# A nanobody against a Bacillales DUF3906 family protein

The surface this nanobody (VHH) covers is a patch of strands, with adjoining helices and loops, on a DUF3906 family protein from Bacillales. Both the complexes and the binding outcomes described here are computed, not measured.

Target sequence, possibly one domain of the protein: MEFKIFGVGEDYTTYVVSQTKEEALELCNSLVREEDQTPIEEVSEVSFESSGRFETESGYQEMTFGEFLGKDFVYENPTIICWNE

Starting nanobody: QVQLQESGGGLVQAGGSLRLSCAASGTTLSPIYEGWYRQAPGKQREWVAGIFVTGLTNYADFVKGRFTISRDNAKNTVFLQMNSLKPEDTAVYYCNRRYAGTRREDDPWGKGTQVTVSS

Modelled complex:
């Protein structure tokens, strides 16, 4: 099953694994109040080689999205995996 | 105003189990991520486990296989099942929620629940 990574929002970006921009946007917008909704123009595809900051036992650590998901990741539905501040 | 309250801590013998709960009130919004963290005296707070809104979970290596995070959306509550407890698990355990579109500093924290594991 083919999936991509999208960043939703420009200032406070939420990163989503999904098949389309629209799926990523719909997931994120369902979690905020109407006045806080993100327009589609603020959704962009990012590379699996791009880095995010993830919780680890040593605090937030940078790793690529590919490294975080790992080889055994199985896509089933749109899934939030990371955010920035 | 979102408020988080942990419960379920206590004194337990090594090898024992505890189940922590974190109940949220003051909001109808779902968080994008809920985490358990712990802090022992004289140490920095460290991440233990987390669960994303879509059910993806992740664990610190030092608890993997022993702790399980779960969520009951109807009760707006996240749980941490702690099995095979060791004295080094002694700490105050905190829960935290991450909400979309906000600064991390503004995310709510619980007040903590003490877990003490005796030899």
């Amino acid at each position: 099953m083919e999936f991509k990574i999208f960043g939703v929002g420009e200032d406070y970006t939420t990163y989503v694994v999904s098949q389309t921009k629209e799926e990523a946007l719909e997931l994120c917008n369902s979690l905020v109040r109407e006045e806080d909704q993100t327009p589609i123009e603020e959704v962009s595809e990012v590379s699996f080689e791009s880095s995010g900051r993830f919780e680890t036992e040593s605090g937030y650590q940078e790793m690529t999205f590919g490294e975080f998901l790992g080889k055994d990741f199985v896509y089933e539905n749109p899934t939030i995996i990371c955010w920035n501040e | 105003q979102v408020q988080l309250q942990e419960s379920g801590g206590g004194l337990v013998q090594a090898g024992g189990s505890l189940r922590l709960s974190c109940a949220a009130s003051g909001t109808t919004l779902s968080p994008i991520y809920e985490g358990w963290y712990r802090q022992a005296p004289g140490k920095q707070r460290e991440w233990v486990a987390g669960i994303f809104v879509t059910g993806l979970t992740n664990y610190a290596d030092f608890v993997k296989g022993r702790f399980t995070i779960s969520r009951d959306n109807a009760k707006n509550t996240v749980f941490l099942q702690m099995n095979s407890l060791k004295p080094e698990d002694t700490a105050v355990y905190y829960c935290n929620r991450r909400y979309a579109g906000t600064r991390r500093e503004d995310d709510p924290w619980g007040k903590g629940t003490q877990v003490t594991v005796s030899s």

Numbering runs sequentially along each chain, with no antibody scheme. All replacements are in the binder, and each mutant is compared with the parent sequence, the best design up to that point.

## The binder loops over the target's strands and helices

Mutant 1 pairs L29T in CDR1 with T102R in CDR3. Leu29 lies against target Val32, while Thr102 only grazes target Tyr12. The modelled interaction gets weaker, and the binder has no reliable placement. A shorter, polar threonine may cover the valine poorly, though the arginine could also be responsible.

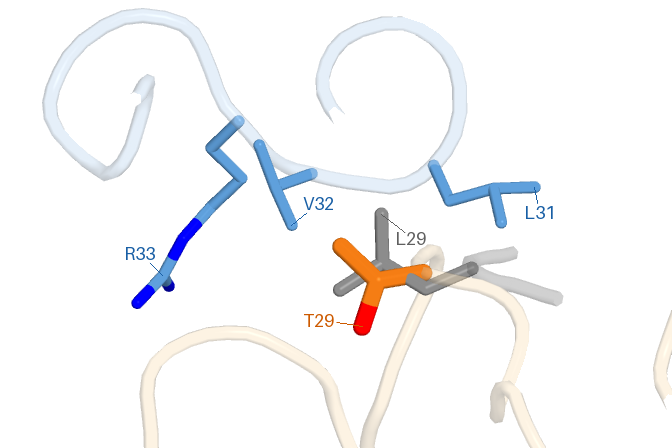
L29T beside target Leu31, Val32 and Arg33, with the old side chain in gray, the new one in orange and target residues in blue. Dashes in these pictures mark polar contacts in a single prediction; the text follows the consensus of the predictions, so the two can differ.

Mutant 2 carries L56S and A100I. Leu56 in CDR2 rests on target Phe68 and Thr79, and Ala100 in CDR3 brushes target Thr14 and Val32. Predicted affinity falls, with no dependable pose. Serine probably gives up hydrophobic contact, and isoleucine may be too bulky.

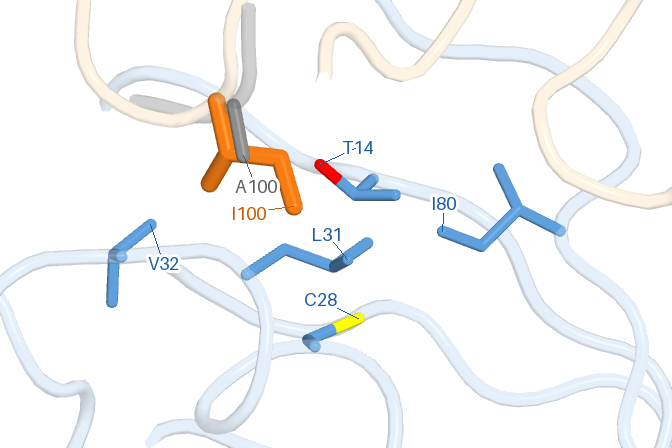
A100I with target Thr14, Cys28, Leu31, Val32 and Ile80.

Mutant 3 combines I32F and R104L. Ile32 in CDR1 packs against target Ile80 and Trp83. Arg104 in CDR3 forms salt bridges with target Glu55 and Glu85 and a hydrogen bond with target Tyr60. The mutant is predicted to bind more weakly, and its position is uncertain. Leucine cannot make those polar interactions, and phenylalanine may crowd the strands.

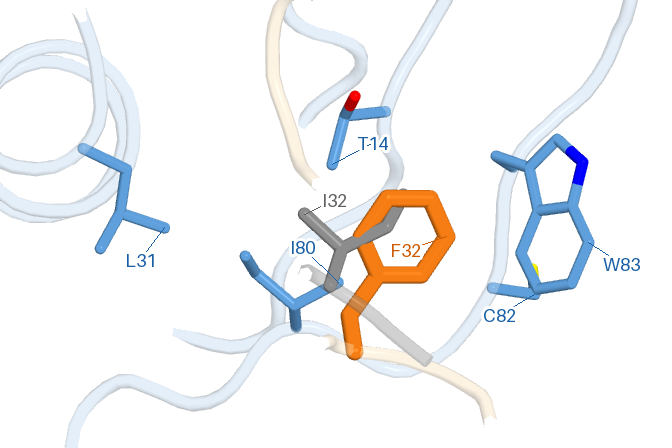
I32F with target Thr14, Leu31, Ile80, Cys82 and Trp83.

In mutant 4, I32L alters the same contact with target Ile80 and Trp83, and F52I removes a CDR2 ring that lies on target Phe68, Ile80 and Ile81. The pair is predicted to be damaging and yields no trustworthy complex. Both side chains remain hydrophobic, which suggests that shape matters here too.

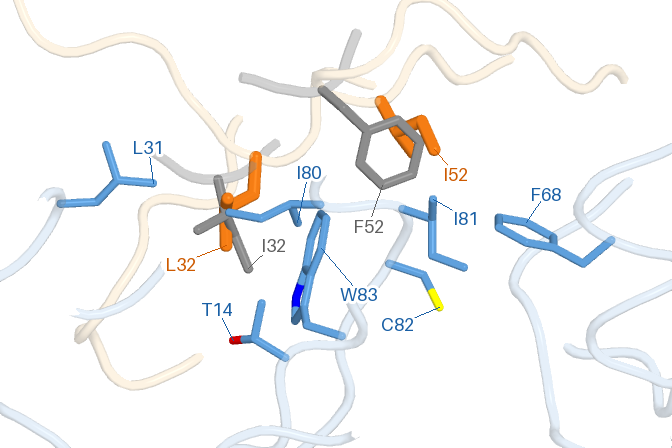
F52I and I32L with target Leu31, Phe68, Ile80, Ile81 and Trp83.

Mutant 5 makes F52L, T54L, R98I and R104V. Besides the contacts of Phe52 and Arg104, it affects Thr54, which touches target Leu27 and Thr79, and Arg98, which lies on target Trp83 and hydrogen bonds to the target's Asn84 backbone. The modelled interaction weakens, leaving the pose unresolved. Aliphatic side chains may be poor substitutes for the ring or the arginines.

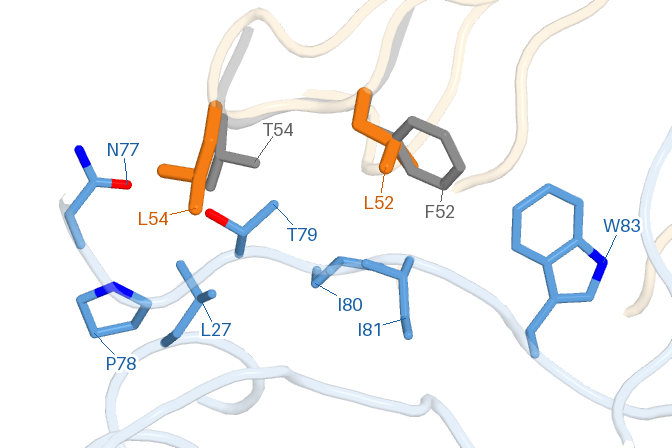
T54L and F52L, laid onto the parent's pose, with target Leu27, Thr79, Ile80, Ile81 and Trp83.

Mutant 6 changes CDR3 with R98L, A100G, G101N and R103H. Arg98 and Arg103 pack against target Trp83 and Tyr12 respectively, while Ala100 and Gly101 make only glancing contact. Predicted affinity drops, and no clear binding mode emerges. Losing both charges or moving the flexible glycine could disturb the loop.

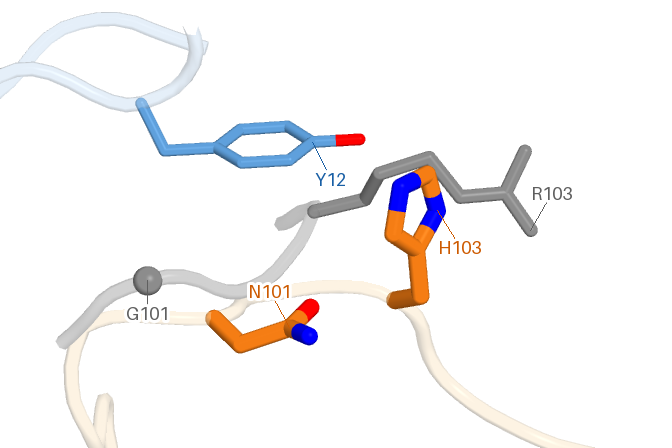
G101N and R103H, laid onto the parent's pose, with target Tyr12.

Mutant 7 uses L29I and T102R, revisiting Leu29 on target Val32 and Thr102 near target Tyr12. It is predicted to bind more weakly, without a settled orientation. Isoleucine preserves hydrophobicity, so the fault may lie with Arg102, shared with mutant 1, or with the beta branching common to threonine and isoleucine.

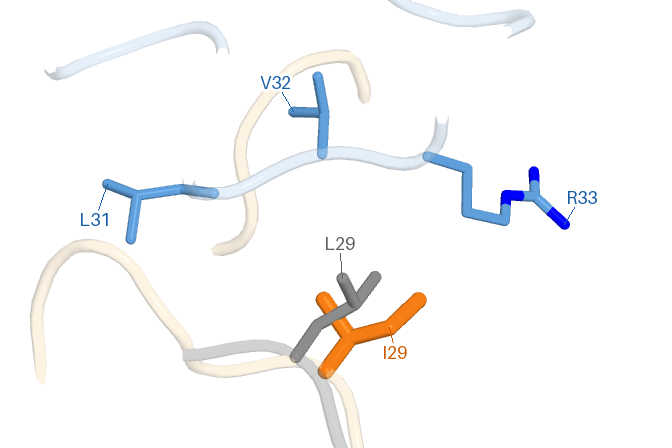
L29I with target Leu31, Val32 and Arg33.

## CDR2 along the target strand, and CDR3 beside it

Mutant 8 brings together V53Q, T54V, R98H and R103K. In the parent, Val53 touches target Leu31, Thr54 touches target Leu27 and Thr79, and the arginines lie on target Trp83 and Tyr12. The modelled interaction gets much stronger, and this becomes the parent sequence.

Gln53 keeps the Leu31 contact, and its backbone hydrogen bonds to that of target Ile80. Val54 stays on Leu27, His98 both packs against and hydrogen bonds to Trp83, and Lys103 only skims the target. Binder Leu56 and Arg104 also gain contact with target Ile81 and Trp83 respectively. Closer pairing with the strand is a plausible cause, but no replacement can be credited alone.

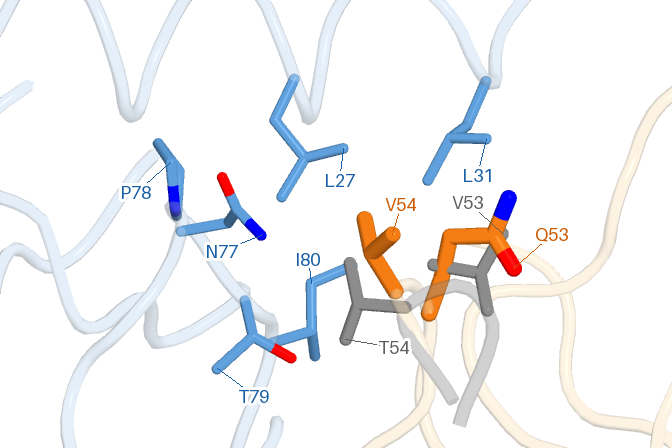
T54V and V53Q with target Leu27, Leu31, Thr79 and Ile80.

Mutant 9 contains F52L, G55R, G101L and R104L. Phe52 now spans target Phe68, Ile80, Ile81 and Trp83, and Arg104 engages target Glu55, Tyr60, Trp83 and Glu85. Gly55 has no steady contact, and Gly101 grazes target Tyr12. Predicted affinity falls sharply, with no credible pose. Two well-connected side chains are gone, and replacing the glycines may strain the loops.

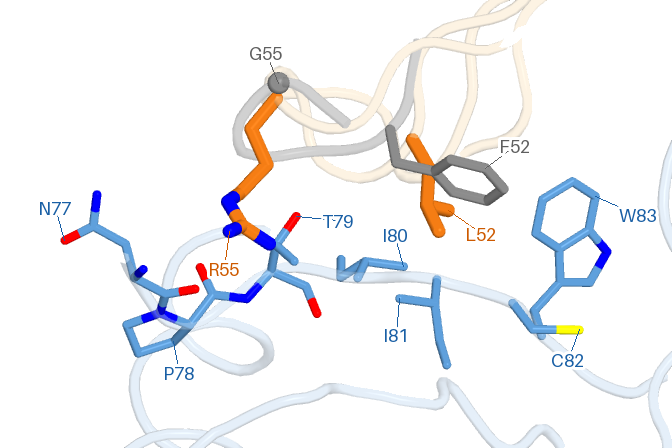
F52L and G55R, laid onto the parent's pose, with target Thr79, Ile80, Ile81 and Trp83.

Mutant 10 tests F52H at that hydrophobic patch, together with N58T, where Asn58 lightly touches target Glu55 and Phe68. It is predicted to bind far more weakly. His52 hydrogen bonds to the target's Ile81 backbone but packs only against that residue. Thr58 meets target Phe68, and binder Leu56 loses Ile81. The hydrogen bond seems a poor trade for broad nonpolar coverage.

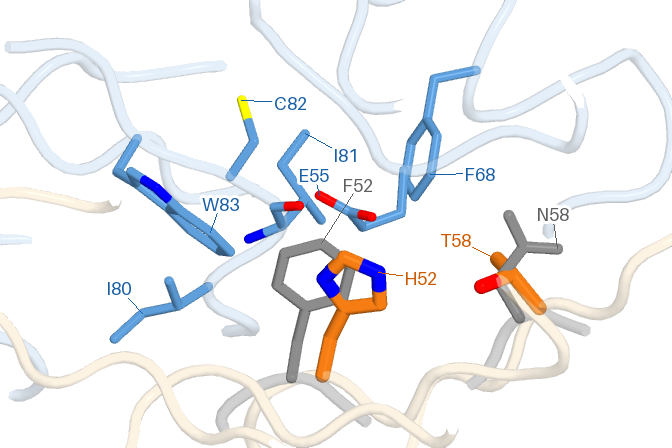
F52H and N58T with target Glu55, Phe68, Ile80, Ile81 and Trp83.

Mutant 11 introduces Y33V, F52S, G55R and R104K. Tyr33 in CDR1 lies against target Glu55 and Trp83, and the other positions start as in mutant 9. The set is predicted to be severely damaging, and the binder cannot be placed with confidence. Removing two aromatic rings probably leaves the area around Trp83 poorly covered.

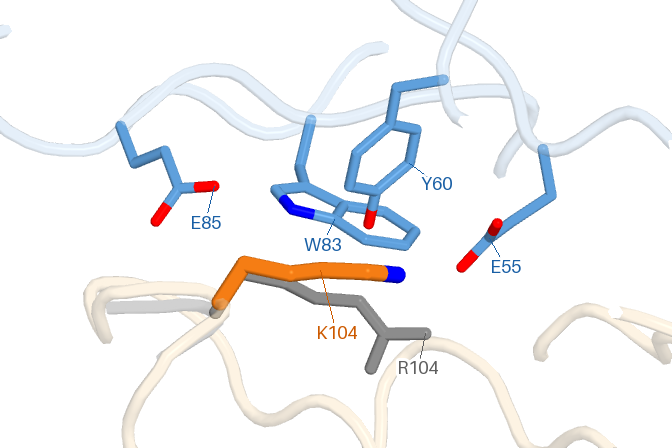
R104K, laid onto the parent's pose, with target Glu55, Tyr60, Trp83 and Glu85.

Mutant 12 pairs L56F with G101K. Leu56 contacts target Phe68, Phe73 and Ile81, while Gly101 scarcely reaches target Tyr12. Predicted affinity rises, and both replacements enter the parent sequence. Phe56 extends to target Leu69 and Thr79. Lys101 packs against target Tyr12 and Asp36 and hydrogen bonds to Thr38 and the Asp36 backbone, although binder Tyr33 loses target Glu55. Lysine's reach and charge appear to suit this acidic loop, but either replacement could explain the gain.

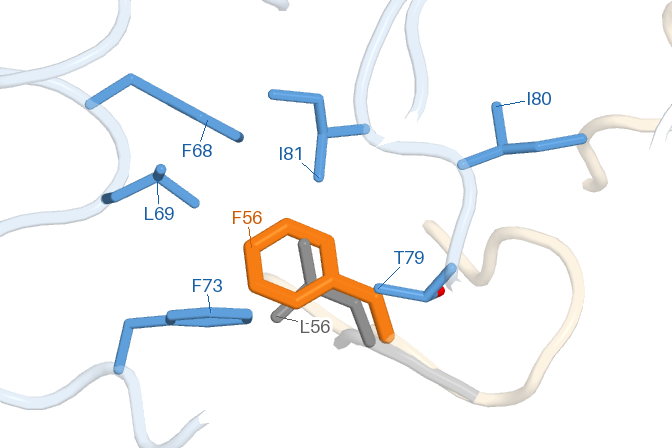
L56F with target Phe68, Leu69, Phe73, Thr79 and Ile81.

## Around target Leu31, Trp83 and Phe68

Mutant 13 carries I32W and Q53D. Ile32 sits on target Ile80 and Trp83, while Gln53 lies on target Leu31 and makes backbone hydrogen bonds with target Thr79 and Ile80. The modelled interaction gets much weaker and has no well-defined geometry. Tryptophan may not fit, and aspartate puts a charge on a short side chain near hydrophobic residues.

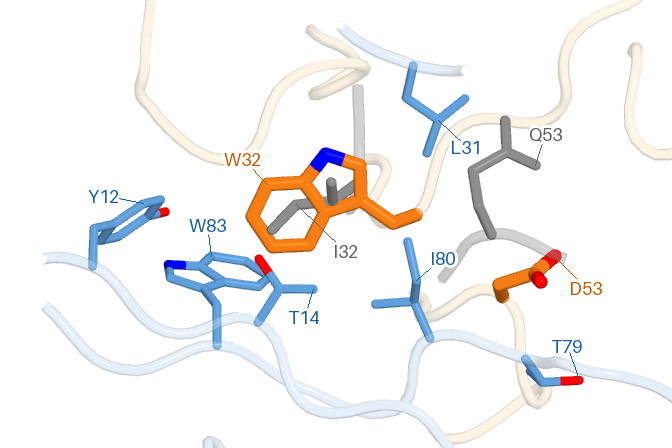
I32W and Q53D with target Leu31, Thr79, Ile80 and Trp83.

Mutant 14 makes Q53E at the same site, plus R104K, where Arg104 has a salt bridge to target Glu55 and contacts with target Tyr60, Trp83 and Glu85. The pair is predicted to be tolerated, with little change, and the parent is kept. Glu53 reproduces glutamine's contacts, probably because it is equally long. Lys104 retains the hydrogen bonds to Tyr60 and Glu85 but loses the salt bridge and Trp83, suggesting that those two contacts are dispensable here.

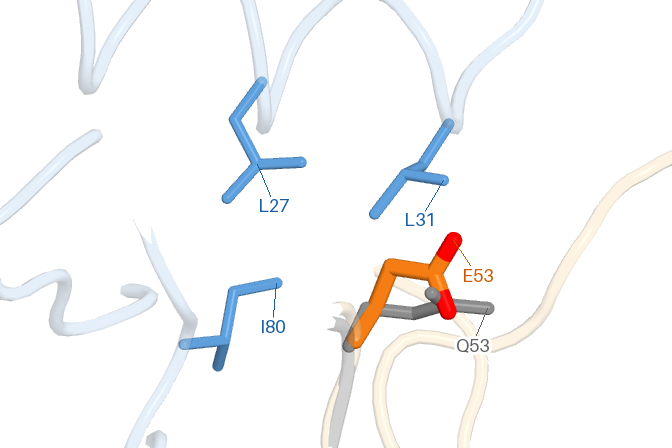
Q53E with target Leu27, Leu31 and Ile80.

Mutant 15 changes CDR1 through L29M and Y33D. Leu29 rests on target Val32 and Arg33, and Tyr33 on target Trp83. Predicted affinity falls steeply. Met29 only brushes its neighbours, while Asp33 still touches Trp83. Looser packing may contribute, as may a negative charge near target Glu55.

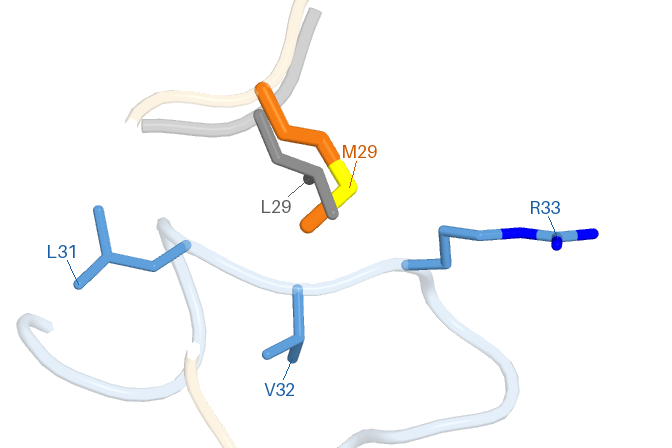
L29M with target Leu31, Val32 and Arg33.

Mutant 16 combines L29E and F52D. Leu29 covers target Val32 and Arg33, and Phe52 lies along target Ile80 through Trp83. It is predicted to bind much more weakly, with no convincing pose. Burying carboxylates on largely nonpolar patches of an acidic target is probably costly.

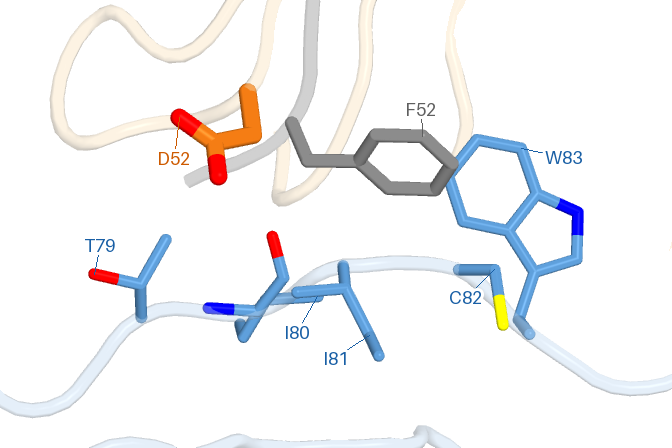
F52D with target Thr79, Ile80, Ile81, Cys82 and Trp83.

Mutant 17 has S30K, F52W, F56Y and N58L. Ser30 and Asn58 graze target Leu31 and Phe68 respectively, Phe52 lies along the strand, and Phe56 fills the patch around target Phe68 and Phe73. The combination is predicted to be strongly damaging. Trp52 keeps only target Ile81, adding a hydrogen bond to its backbone, while Tyr56, Lys30 and Leu58 hardly touch the target. Binder Gln53 and Val54 lose their backbone hydrogen bonds, so the larger rings may push CDR2 out of place.

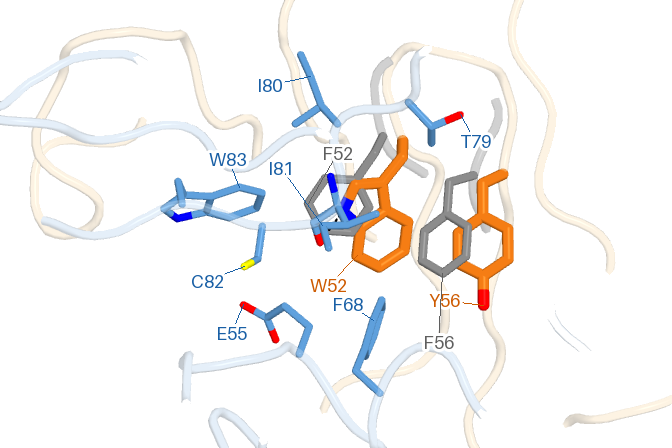
F52W and F56Y with target Phe68, Thr79, Ile80, Ile81 and Trp83.

Mutant 18 pairs S30N with F56L. Ser30 skims target Leu31, and Phe56 contacts target Phe68, Leu69, Phe73, Thr79 and Ile81. The mutant is predicted to bind more tightly and becomes the parent sequence. Asn30 remains peripheral, and the restored Leu56 gives up Leu69 and Thr79. However, binder Ile32 gains target Leu31 and Phe52 regains Phe68, so the loops may seat better. This also hints that Lys101 drove the gain in mutant 12, though no mutant isolates it.

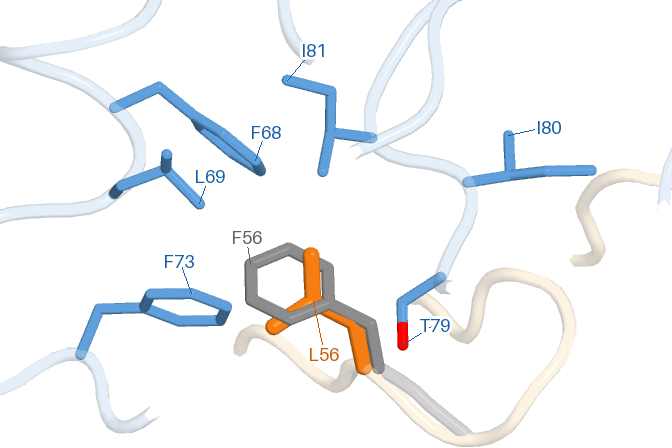
F56L with target Phe68, Leu69, Phe73, Thr79 and Ile81.

Mutant 19 makes Y33R and V54S, where Tyr33 rests on target Trp83 and Val54 on target Leu27. The modelled interaction gets far weaker. Arg33 keeps Trp83 and forms a salt bridge with target Glu55, while Ser54 trades Leu27 for target Thr79. Binder Ile32, Tyr37 and Phe52 lose packing against target Leu31, Glu55 and Phe68 respectively. The new ion pair apparently cannot make up for the lost packing.

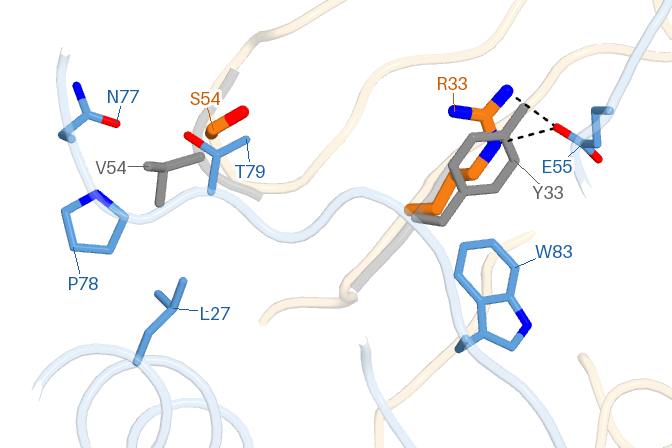
V54S and Y33R with target Leu27, Glu55, Thr79 and Trp83.

## The whole interface

The best design is mutant 18, which differs from the start by S30N, V53Q, T54V, R98H, G101K and R103K. It has a confidently modelled interface and is predicted to bind much more tightly than the starting nanobody.

Final sequence: QVQLQESGGGLVQAGGSLRLSCAASGTTLNPIYEGWYRQAPGKQREWVAGIFQVGLTNYADFVKGRFTISRDNAKNTVFLQMNSLKPEDTAVYYCNRHYAKTKREDDPWGKGTQVTVSS

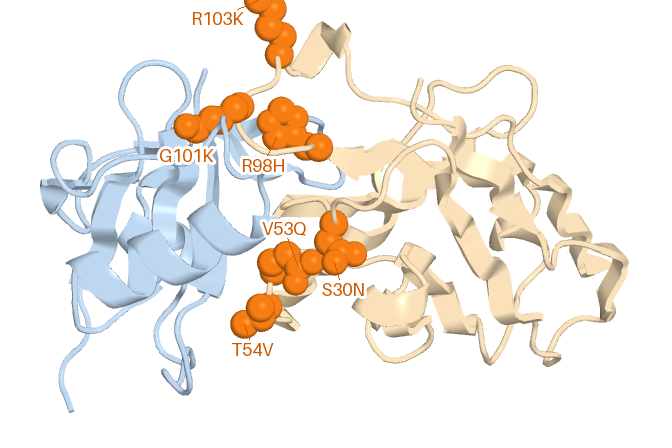
The final complex, with the target in pale blue, the binder in pale orange and side chains that differ from the start as orange spheres.

The predictions favor closely fitted hydrophobic side chains over target Ile80, Ile81, Trp83 and the nearby helices. In the binder, that means Phe52 and Ile32 on the strands, Tyr33 on Trp83, Leu29 on Val32, Val54 on Leu27 and Leu56 against Phe68 and Phe73, where phenylalanine also fits. Framework Tyr37 and Trp47, never varied, cover target Glu55.

Around that core, the models favor glutamine or glutamate at binder position 53, lying on target Leu31 with its backbone bonded to Ile80. They also favor His98 on Trp83, Lys101 reaching the Asp36 loop, and arginine or lysine at position 104.

The predictions argue against replacing binder Leu29, Ile32, Tyr33 or Phe52, placing aliphatic residues at 98 or 104, or trading hydrophobic coverage for an isolated hydrogen bond or salt bridge. Because every mutant carries several replacements, these preferences are inferences from combinations.